A glutamate in one of the target's loops sits at the centre of this site, where a lysine, an asparagine and a glutamine of the starting nanobody (VHH) converge. The target is an iron-binding zinc finger CDGSH type domain-containing protein from the Terrabacteria group, possibly just one domain of it.

Target sequence: MSEPNLKSYPGSDITVMFDGGRCLHFAECVRGLPEVFDVSARPWIAPDNAAAAALAAVVERCPSGALQYTRHDGGVEETPPDPTVVTTNERGQILLHGNLTFTGPGTQPHPRYRMTLCACGRSAQRPFCDNACRST

Starting nanobody: QLQLVESGGGLVQAGGSLRLSCTASGSYLKIGWFRQGPGKEREFVASINLIFDEIYYVDSVKGRFTISRDNAKNTLYLQMNSLKSEDTAVYYCAAQSANPIDNKLHWGKGTRVTVSS

Predicted complex (target, then binder):
């Protein structure tokens, strides 16, 4: 079942999908591959500017799952860790990386392998983080 | 282990049509077609990605090739229309297994397509 807010940025070896509603501005993508992720460009994601494996690795560092990918070069799709890894950071954000199923009242479509949950109580998108914790 | 068997290759005149089949022995997350022309590297043609429920094509085949599935037969098809000499290649079916411990792309043996001018 497709996620209705994903926008595709096609490349020859890899396509990157982006859900702006889940973007938490961790800047992992711009820092990791500025030649691919250039916020001043249109389109702002240029998948052909790096090797597909390098781009896949940078996308997997996106904690909210706002970035996802699919390979066209014979590489595999993202493989989540087993067991699932749960990480907290100094803001109390809860970062999940694994083969995830999230259920509950008001559950929305979610990324399969990476998500960031609210721990501050102020998110308008509970249980998902929306960066309300950053506004102090 | 996921196994993939292609069929339907052959000789066809330019402008003609051909349909390739690939039967899979199990469940997959992604399945598609690659091809390797004479003296060339293997290149992506088309895929069905069940993770995102999306179909992808390389630009050179858009509008001419159609990928589809028959789930009852666990069979993938590639309908190739308006064939060109540049489409001459061995066509490979490839799939990533739905089994999470099977963390690789599986390949068929290939079926040869020759487009004569």
């Amino acid at each position: 079942m497709s996620e209705p807010n994903l926008k595709s940025y096609p490349g020859s070896d890899i396509t990157v999908m982006f859900d702006g509603g889940r973007c938490l501005h961790f800047a992992e993508c711009v820092r990791g591959l500025p030649e691919v992720f250039d916020v001043s460009a249109r389109p702002w994601i240029a998948p052909d500017n790096a090797a597909a494996a390098a781009l896949a690795a940078v996308v997997e560092r996106c904690p909210s799952g706002a970035l996802q990918y699919t390979r066209h070069d014979g590489g595999v799709e993202e493989t989540p860790p087993d067991p699932t890894v749960v990480t907290t950071n100094e803001r109390g954000q809860i970062l999940l990386h694994g083969n995830l199923t999230f259920t509950g009242p008001g559950t929305q479509p979610h990324p399969r392998y990476r998500m960031t949950l609210c721990a501050c109580g102020r998110s308008a998108q509970r249980p998902f983080c929306d960066n309300a914790c950053r506004s102090t | 282990q996921l196994q993939l068997v292609e069929s339907g290759g052959g000789l066809v005149q330019a402008g003609g049509s051909l349909r390739l089949s690939c039967t899979a022995s199990g469940s997959y997350l992604k399945i598609g077609w690659f091809r390797q022309g004479p003296g060339k590297e293997r290149e992506f043609v088309a895929s069905i990605n069940l993770i995102f429920d999306e179909i992808y094509y390389v630009d050179s085949v858009k509008g001419r090739f159609t990928i589809s599935r028959d789930n009852a037969k666990n069979t993938l098809y590639l309908q190739m229309n308006s064939l060109k000499s540049e489409d001459t290649a061995v066509y490979y079916c490839a799939a990533q297994s739905a089994n999470p411990i099977d963390n690789k792309l599986h390949w068929g043996k290939g079926t040869r397509v020759t487009v004569s001018s």

Nothing here was measured: every structure and every outcome is a computed prediction. Residues are numbered sequentially along each chain, not by an antibody scheme.

That glutamate is target E77. Binder K30 forms a salt bridge with it, N49 hydrogen-bonds to it, and Q96 bonds to its backbone. Binder F34, F44 and Y56 gather around target H72, while binder F52 lies against target L6, M17 and Q68. Each candidate alters the working design, meaning the best-ranked nanobody so far.

## Candidate 1

Problem: Y56F removes a hydroxyl from the binder strand just after CDR2. Does it matter?

Solution: The candidate ranks about the same. Phenylalanine rests against target T15, T70 and H72 just as tyrosine does, which suggests that the ring supplies most of what this position offers. Nearby, binder F52 picks up target T70 and binder D53 leaves target S2. The working design keeps Y56.

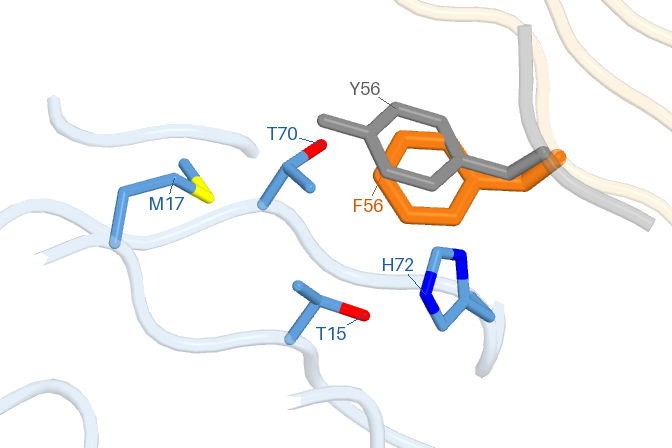
Y56F is shown with the old side chain in gray, the new one in orange, and target T15, M17, T70 and H72 in blue. These views use one predicted model apiece and draw its polar contacts as dashes; the discussion ignores those that don't recur across predictions.

## Candidate 2

Problem: What happens when Q96H puts a histidine near the start of CDR3?

Solution: It ranks worse. Glutamine lies along target V76 and E77 and hydrogen-bonds to the E77 backbone, whereas the histidine variant cannot be placed reliably on the target. A shorter, stiffer side chain may struggle to reach that backbone.

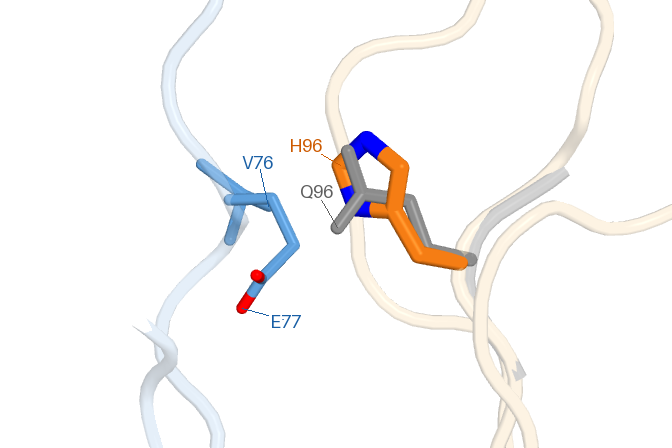
Q96H is laid onto the earlier design's pose, beside target V76 and E77.

## Candidate 3

Problem: F52L+L105R trades a CDR2 ring for leucine and adds a charge late in CDR3. How does the pair fare?

Solution: The pair ranks worse. Binder F52 covers target L6, M17 and Q68, and binder L105 touches target G74, but with both replaced the modelled complex is uncertain. Either change could disturb nonpolar packing, and this candidate cannot separate them.

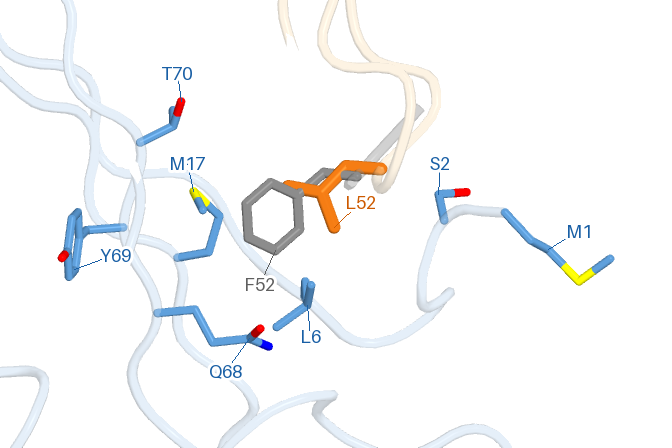
F52L is overlaid on the earlier pose, near target L6, M17, Q68 and Y69.

## Candidate 4

Problem: Where does F52Q, which exchanges that ring for a polar amide, leave the design?

Solution: It ranks worse, and no dependable binding arrangement emerges. Target L6 and M17 offer greasy side chains, and glutamine is probably a poorer partner for them than phenylalanine.

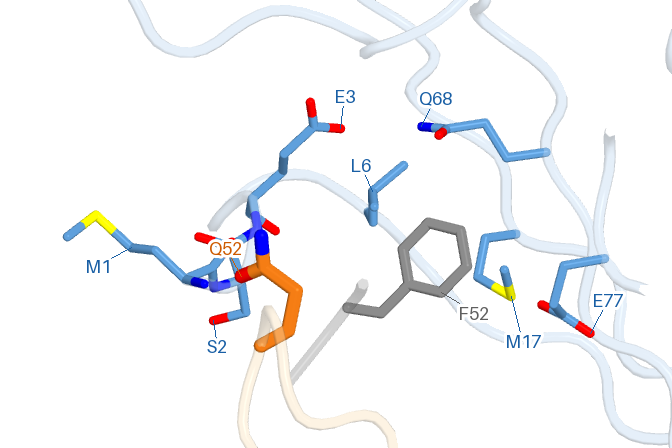
F52Q is superimposed on the earlier pose, with target L6, M17 and Q68 among its neighbours.

## Candidate 5

Problem: F52M supplies a flexible, hydrophobic side chain. What follows?

Solution: Methionine also ranks worse. The ring's contacts with target L6, M17 and Q68 give way to an unreliable placement. Hydrophobicity alone seems insufficient, so the flat, rigid shape of phenylalanine probably matters too.

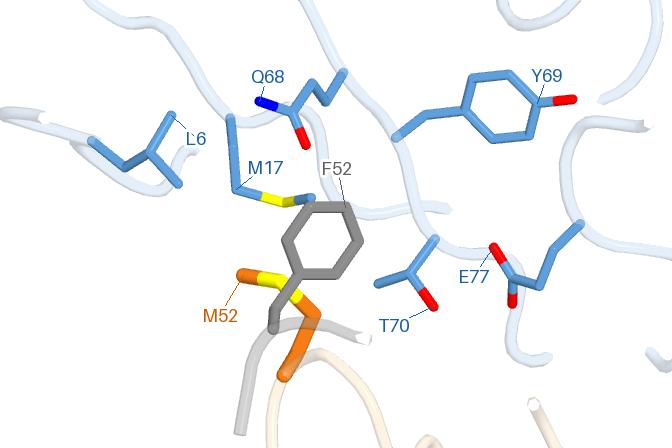
F52M appears among target L6, M17, Q68, Y69 and T70.

## Candidate 6

Problem: Q96R brings a long, positive side chain into CDR3. Which way does the ranking move?

Solution: The candidate ranks worse. Arginine looks like a natural partner for target E77, yet the prediction settles on no convincing complex. In this setting, the charge apparently does not make up for glutamine's fit against target V76 and the E77 backbone.

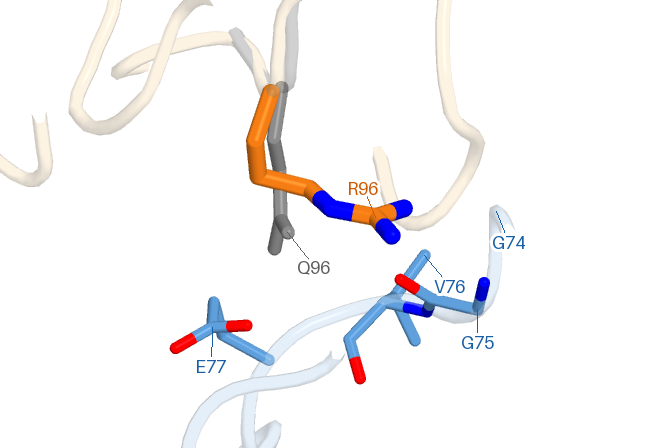
Q96R is laid onto the earlier pose, alongside target G74, G75, V76 and E77.

## Candidate 7

Problem: D53N removes a negative charge from CDR2 while keeping the side chain's size. What is the effect?

Solution: It ranks better, and D53N enters the working design. Aspartate touches target M1 and S2, while asparagine has no lasting partner, and binder F52 also loses target L6. These contacts do not explain the gain. One possibility is that less negative charge suits a site with many acidic residues.

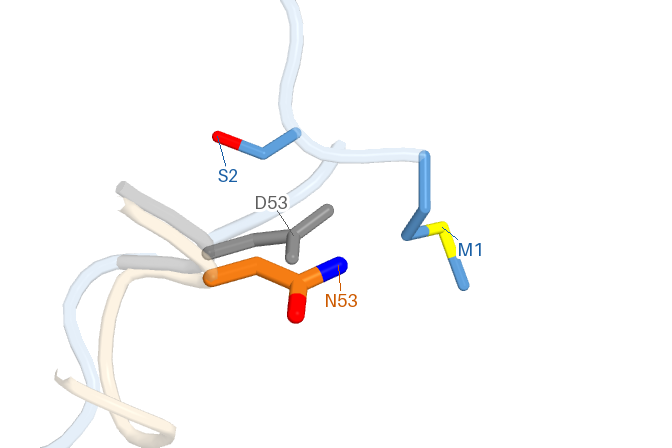
D53N is shown next to target M1 and S2.

## Candidate 8

Problem: With N53 in place, how does the binder respond to F52N next door?

Solution: The result ranks far worse. Phenylalanine now leans on target M17, Q68 and Y69, and the asparagine variant has no trustworthy position on the target. Being both small and polar, asparagine probably leaves these strand residues poorly covered.

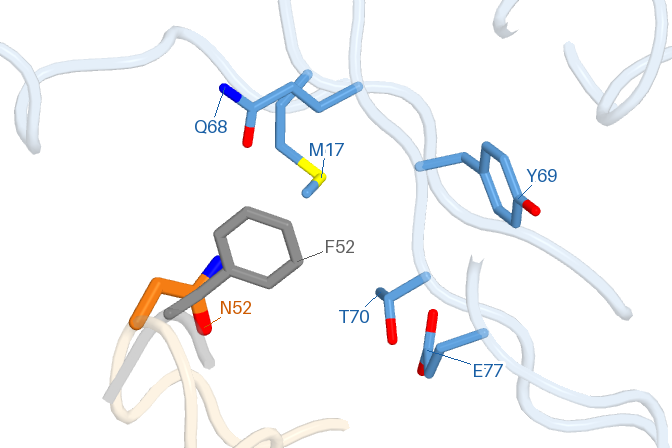
F52N faces target M17, Q68, Y69 and T70.

## Candidate 9

Problem: What does Q96R do in the working design that carries D53N?

Solution: Here it ranks far worse. Glutamine still holds target V76 and the E77 backbone, and arginine again leaves the complex in doubt. Removing the charge at binder position 53 is evidently not enough to accommodate it.

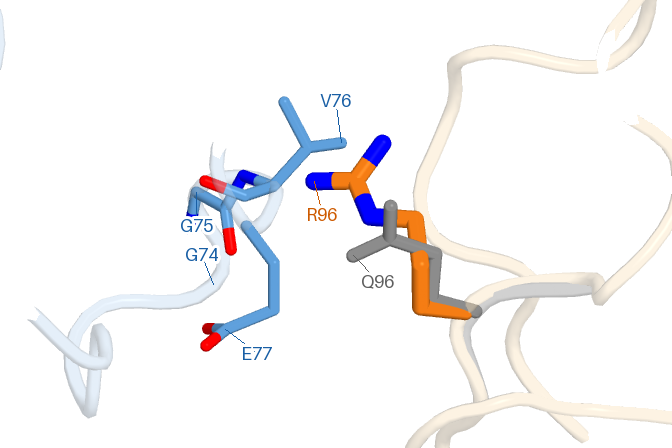
Q96R is overlaid on the earlier pose, by the target stretch from G74 to E77.

## Candidate 10

Problem: N49D turns an amide into an acid at the base of CDR2. How does it compare?

Solution: Aspartate ranks far worse. Asparagine hydrogen-bonds to target T70 and E77, while the variant yields no reliable complex. A charged aspartate side chain cannot donate a hydrogen bond, and it probably repels target E77 as well.

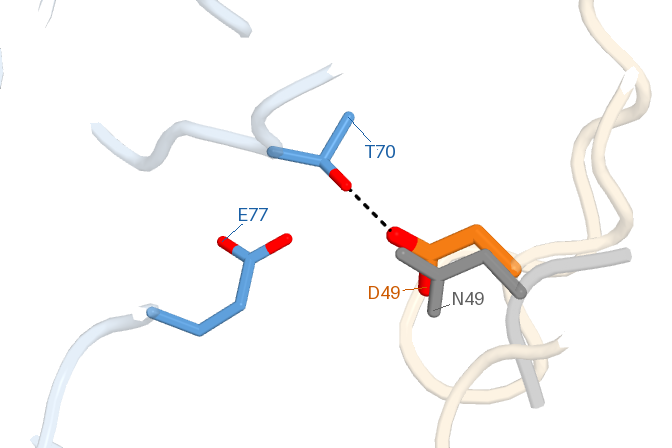
N49D is drawn with target T70 and E77.

## Candidate 11

Problem: K104Y replaces a CDR3 lysine with an aromatic ring. Better, worse or level?

Solution: It ranks worse. Either side chain only grazes target V76, so the ring adds little directly. Elsewhere, binder I101 reaches target D82, but binder F34 slips off target H72. That loss, or giving up a positive charge near an acidic loop, may account for the drop.

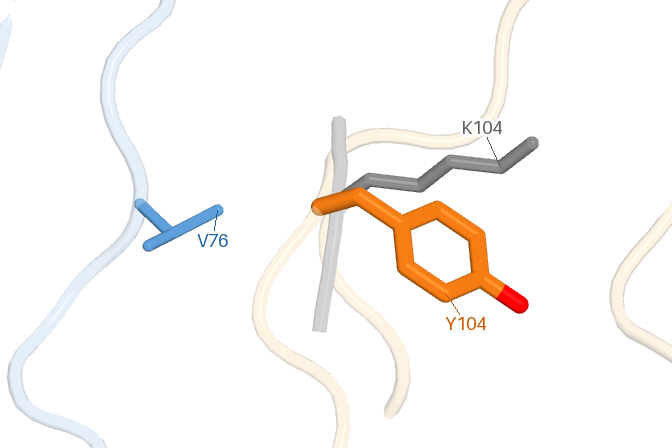
K104Y is shown near target V76.

## Candidate 12

Problem: F52G+Y56K swaps two aromatic residues for glycine and lysine. What results?

Solution: This candidate ranks far worse. It gives up the ring on target M17, Q68 and Y69 along with the ring on target T70 and H72, and its placement becomes uncertain. Lost packing across the target's strands is a likely cause, though each change's share is unknown.

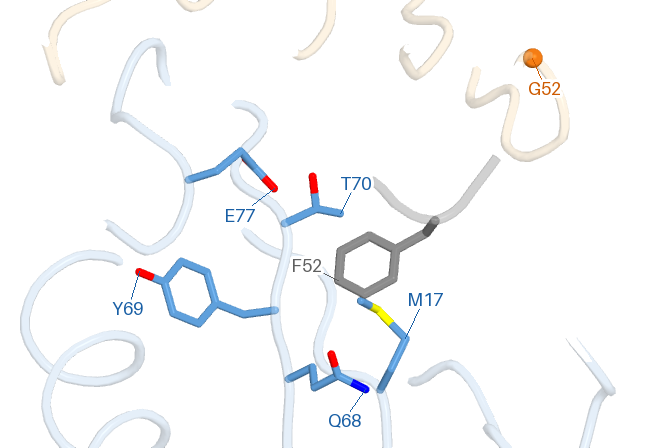
F52G is superimposed on the earlier pose, opposite target M17, Q68, Y69 and T70.

## Candidate 13

Problem: I101Y replaces an isoleucine in the middle of CDR3 with an aromatic ring. How does it fare?

Solution: It ranks far better, and I101Y joins D53N in the working design. Isoleucine has no consistent contact, whereas tyrosine lies against target P80, D82 and N99 and hydrogen-bonds to the backbone of target P81. Binder P100 also settles onto target P80 and Y113, and binder F52 regains target L6. Aromatic rings pack well against proline, and tyrosine's polar tip suits a loop's exposed backbone, so the change plausibly gives CDR3 an additional anchor.

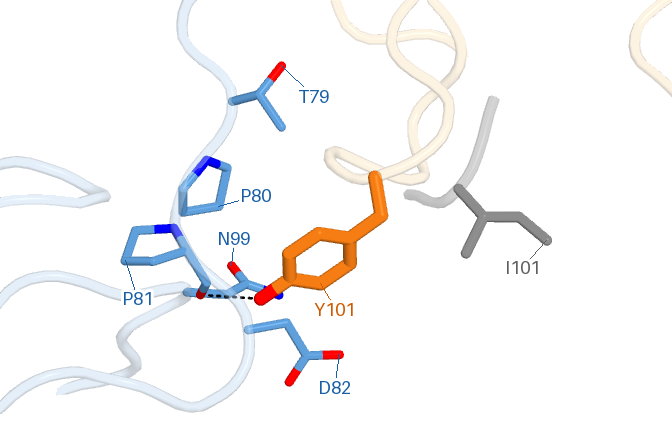
I101Y appears with target T79, P80, P81, D82 and N99.

## Candidate 14

Problem: L29Y+K104Y adds tyrosines to CDR1 and CDR3. What do they do together?

Solution: Together they rank far worse. Binder L29 only brushes target R112 and Y113, as binder K104 does target V76, yet the variant cannot be positioned with confidence. Such light contacts leave the size of the drop unexplained. K104Y ranks worse alone in an earlier setting, but L29Y is not tested separately.

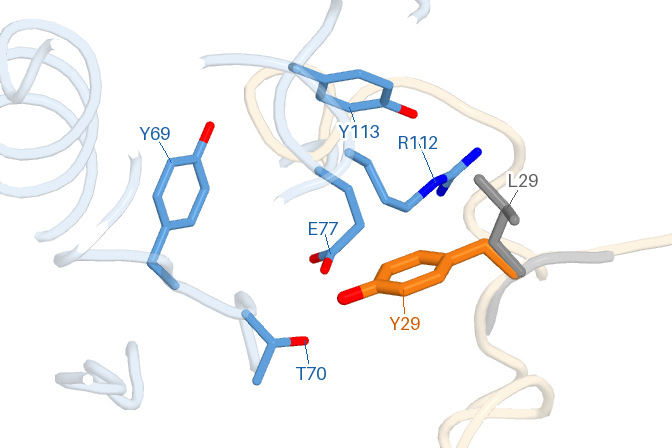
L29Y is laid onto the earlier pose, near target E77, R112 and Y113.

## Candidate 15

Problem: Y101P places a second proline beside binder P100. Where does that rank?

Solution: Proline ranks far worse. It touches target T79 and P80, but loses tyrosine's reach to target D82 and N99 and the bond to the P81 backbone. Binder P100 also leaves target P80 and Y113, and binder F34 leaves target H72. A new bond from binder K30 to the backbone of target G75 apparently cannot compensate.

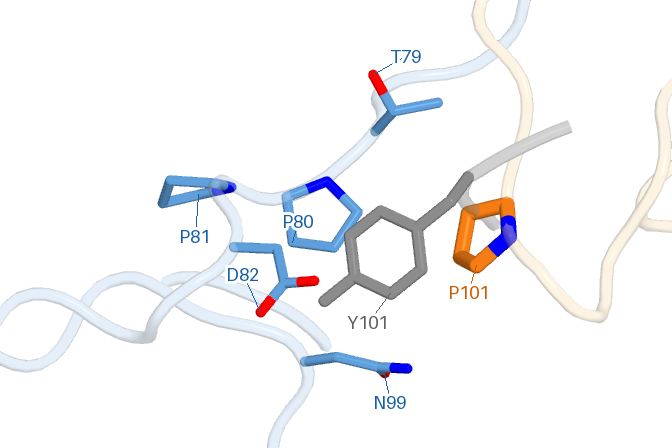
Y101P is drawn against target T79, P80, P81, D82 and N99.

## Candidate 16

Problem: Y56R+L105Q makes two binder positions more polar. What is the outcome?

Solution: The combination ranks far worse. Tyrosine spans target T15, T70 and H72 and leucine meets target G74; without them, no credible complex is predicted. Since phenylalanine is tolerated at binder position 56, losing the ring is a reasonable suspect, but L105Q may contribute as well.

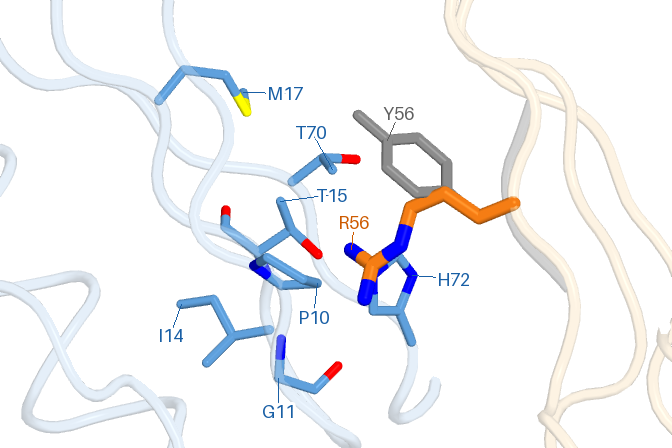
Y56R is overlaid on the earlier pose, among target T15, M17, T70 and H72.

## Candidate 17

Problem: E54R+Q96R puts arginines in CDR2 and CDR3. How does the working design take them?

Solution: The pair ranks better, and both changes are kept. Binder E54 hardly meets target S8, whereas R54 hydrogen-bonds to the backbone of target L6. Binder R96 trades glutamine's contacts for a salt bridge with target E77 and a bond to the backbone of target E78.

The neighbours adjust. Binder K30 gains a bond to target T70, binder F34 meets target D73, and binder N103 meets target V76. Target E77 loses its packing with binder K30 and its bond to binder N49, while binder Y101 leaves target N99.

Q96R alone ranks worse or far worse in earlier designs, so context seems to matter. Y101 may steady CDR3 enough to accommodate arginine, or E54R may supply the gain; no candidate separates these possibilities.

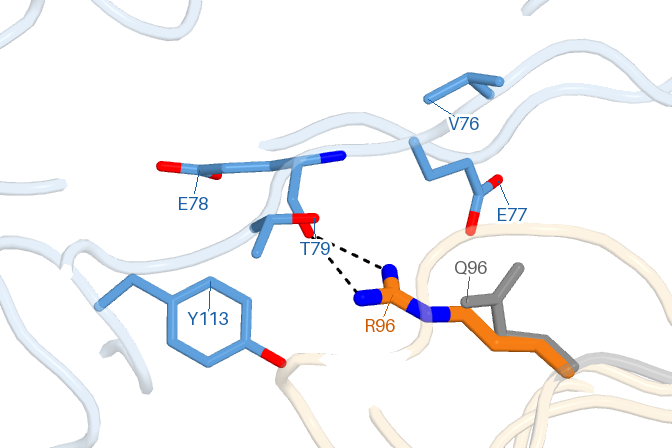
Q96R is shown with target V76, E77, E78, T79 and Y113.

## What the predictions favor

The best design overall carries D53N+E54R+Q96R+I101Y. It ranks far better than the start, and its interface is predicted with confidence.

Final nanobody: QLQLVESGGGLVQAGGSLRLSCTASGSYLKIGWFRQGPGKEREFVASINLIFNRIYYVDSVKGRFTISRDNAKNTLYLQMNSLKSEDTAVYYCAARSANPYDNKLHWGKGTRVTVSS

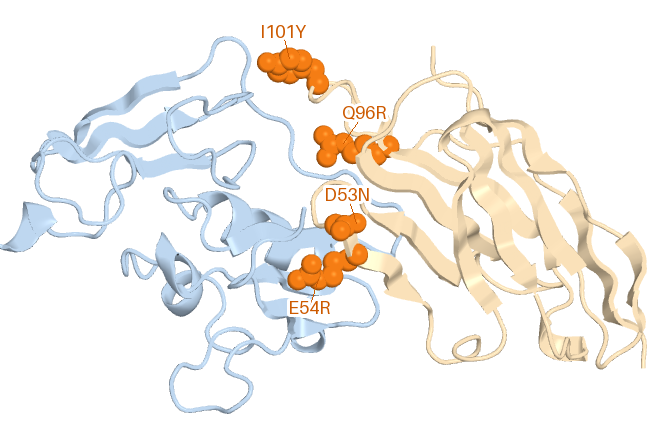
The whole final complex has the target in pale blue and the binder in pale orange, with side chains that differ from the start as orange spheres.

Against the target's strands, the predictions favor aromatic rings. Binder position 52 prefers phenylalanine to every replacement tried, covering target M17 and Q68 to T70 along with nearby L6. Binder position 56 accepts tyrosine or phenylalanine, joining F34 and F44 around target H72. In CDR3, tyrosine at 101 extends the interface to target P80 and D82.

Around target E77, the predictions favor hydrogen-bond donors and positive charge: binder K30 and N49, with glutamine at 96 or, in the company of R54 and Y101, arginine. Neutral asparagine is preferred to aspartate at binder position 53.

The binder changes to avoid are an acid at 49, loss of the ring at 52, histidine at 96, proline at 101 and tyrosine at 104. Positive side chains at 56, polar ones at 105 and tyrosine at 29 also look unfavorable, though they appear only in paired changes.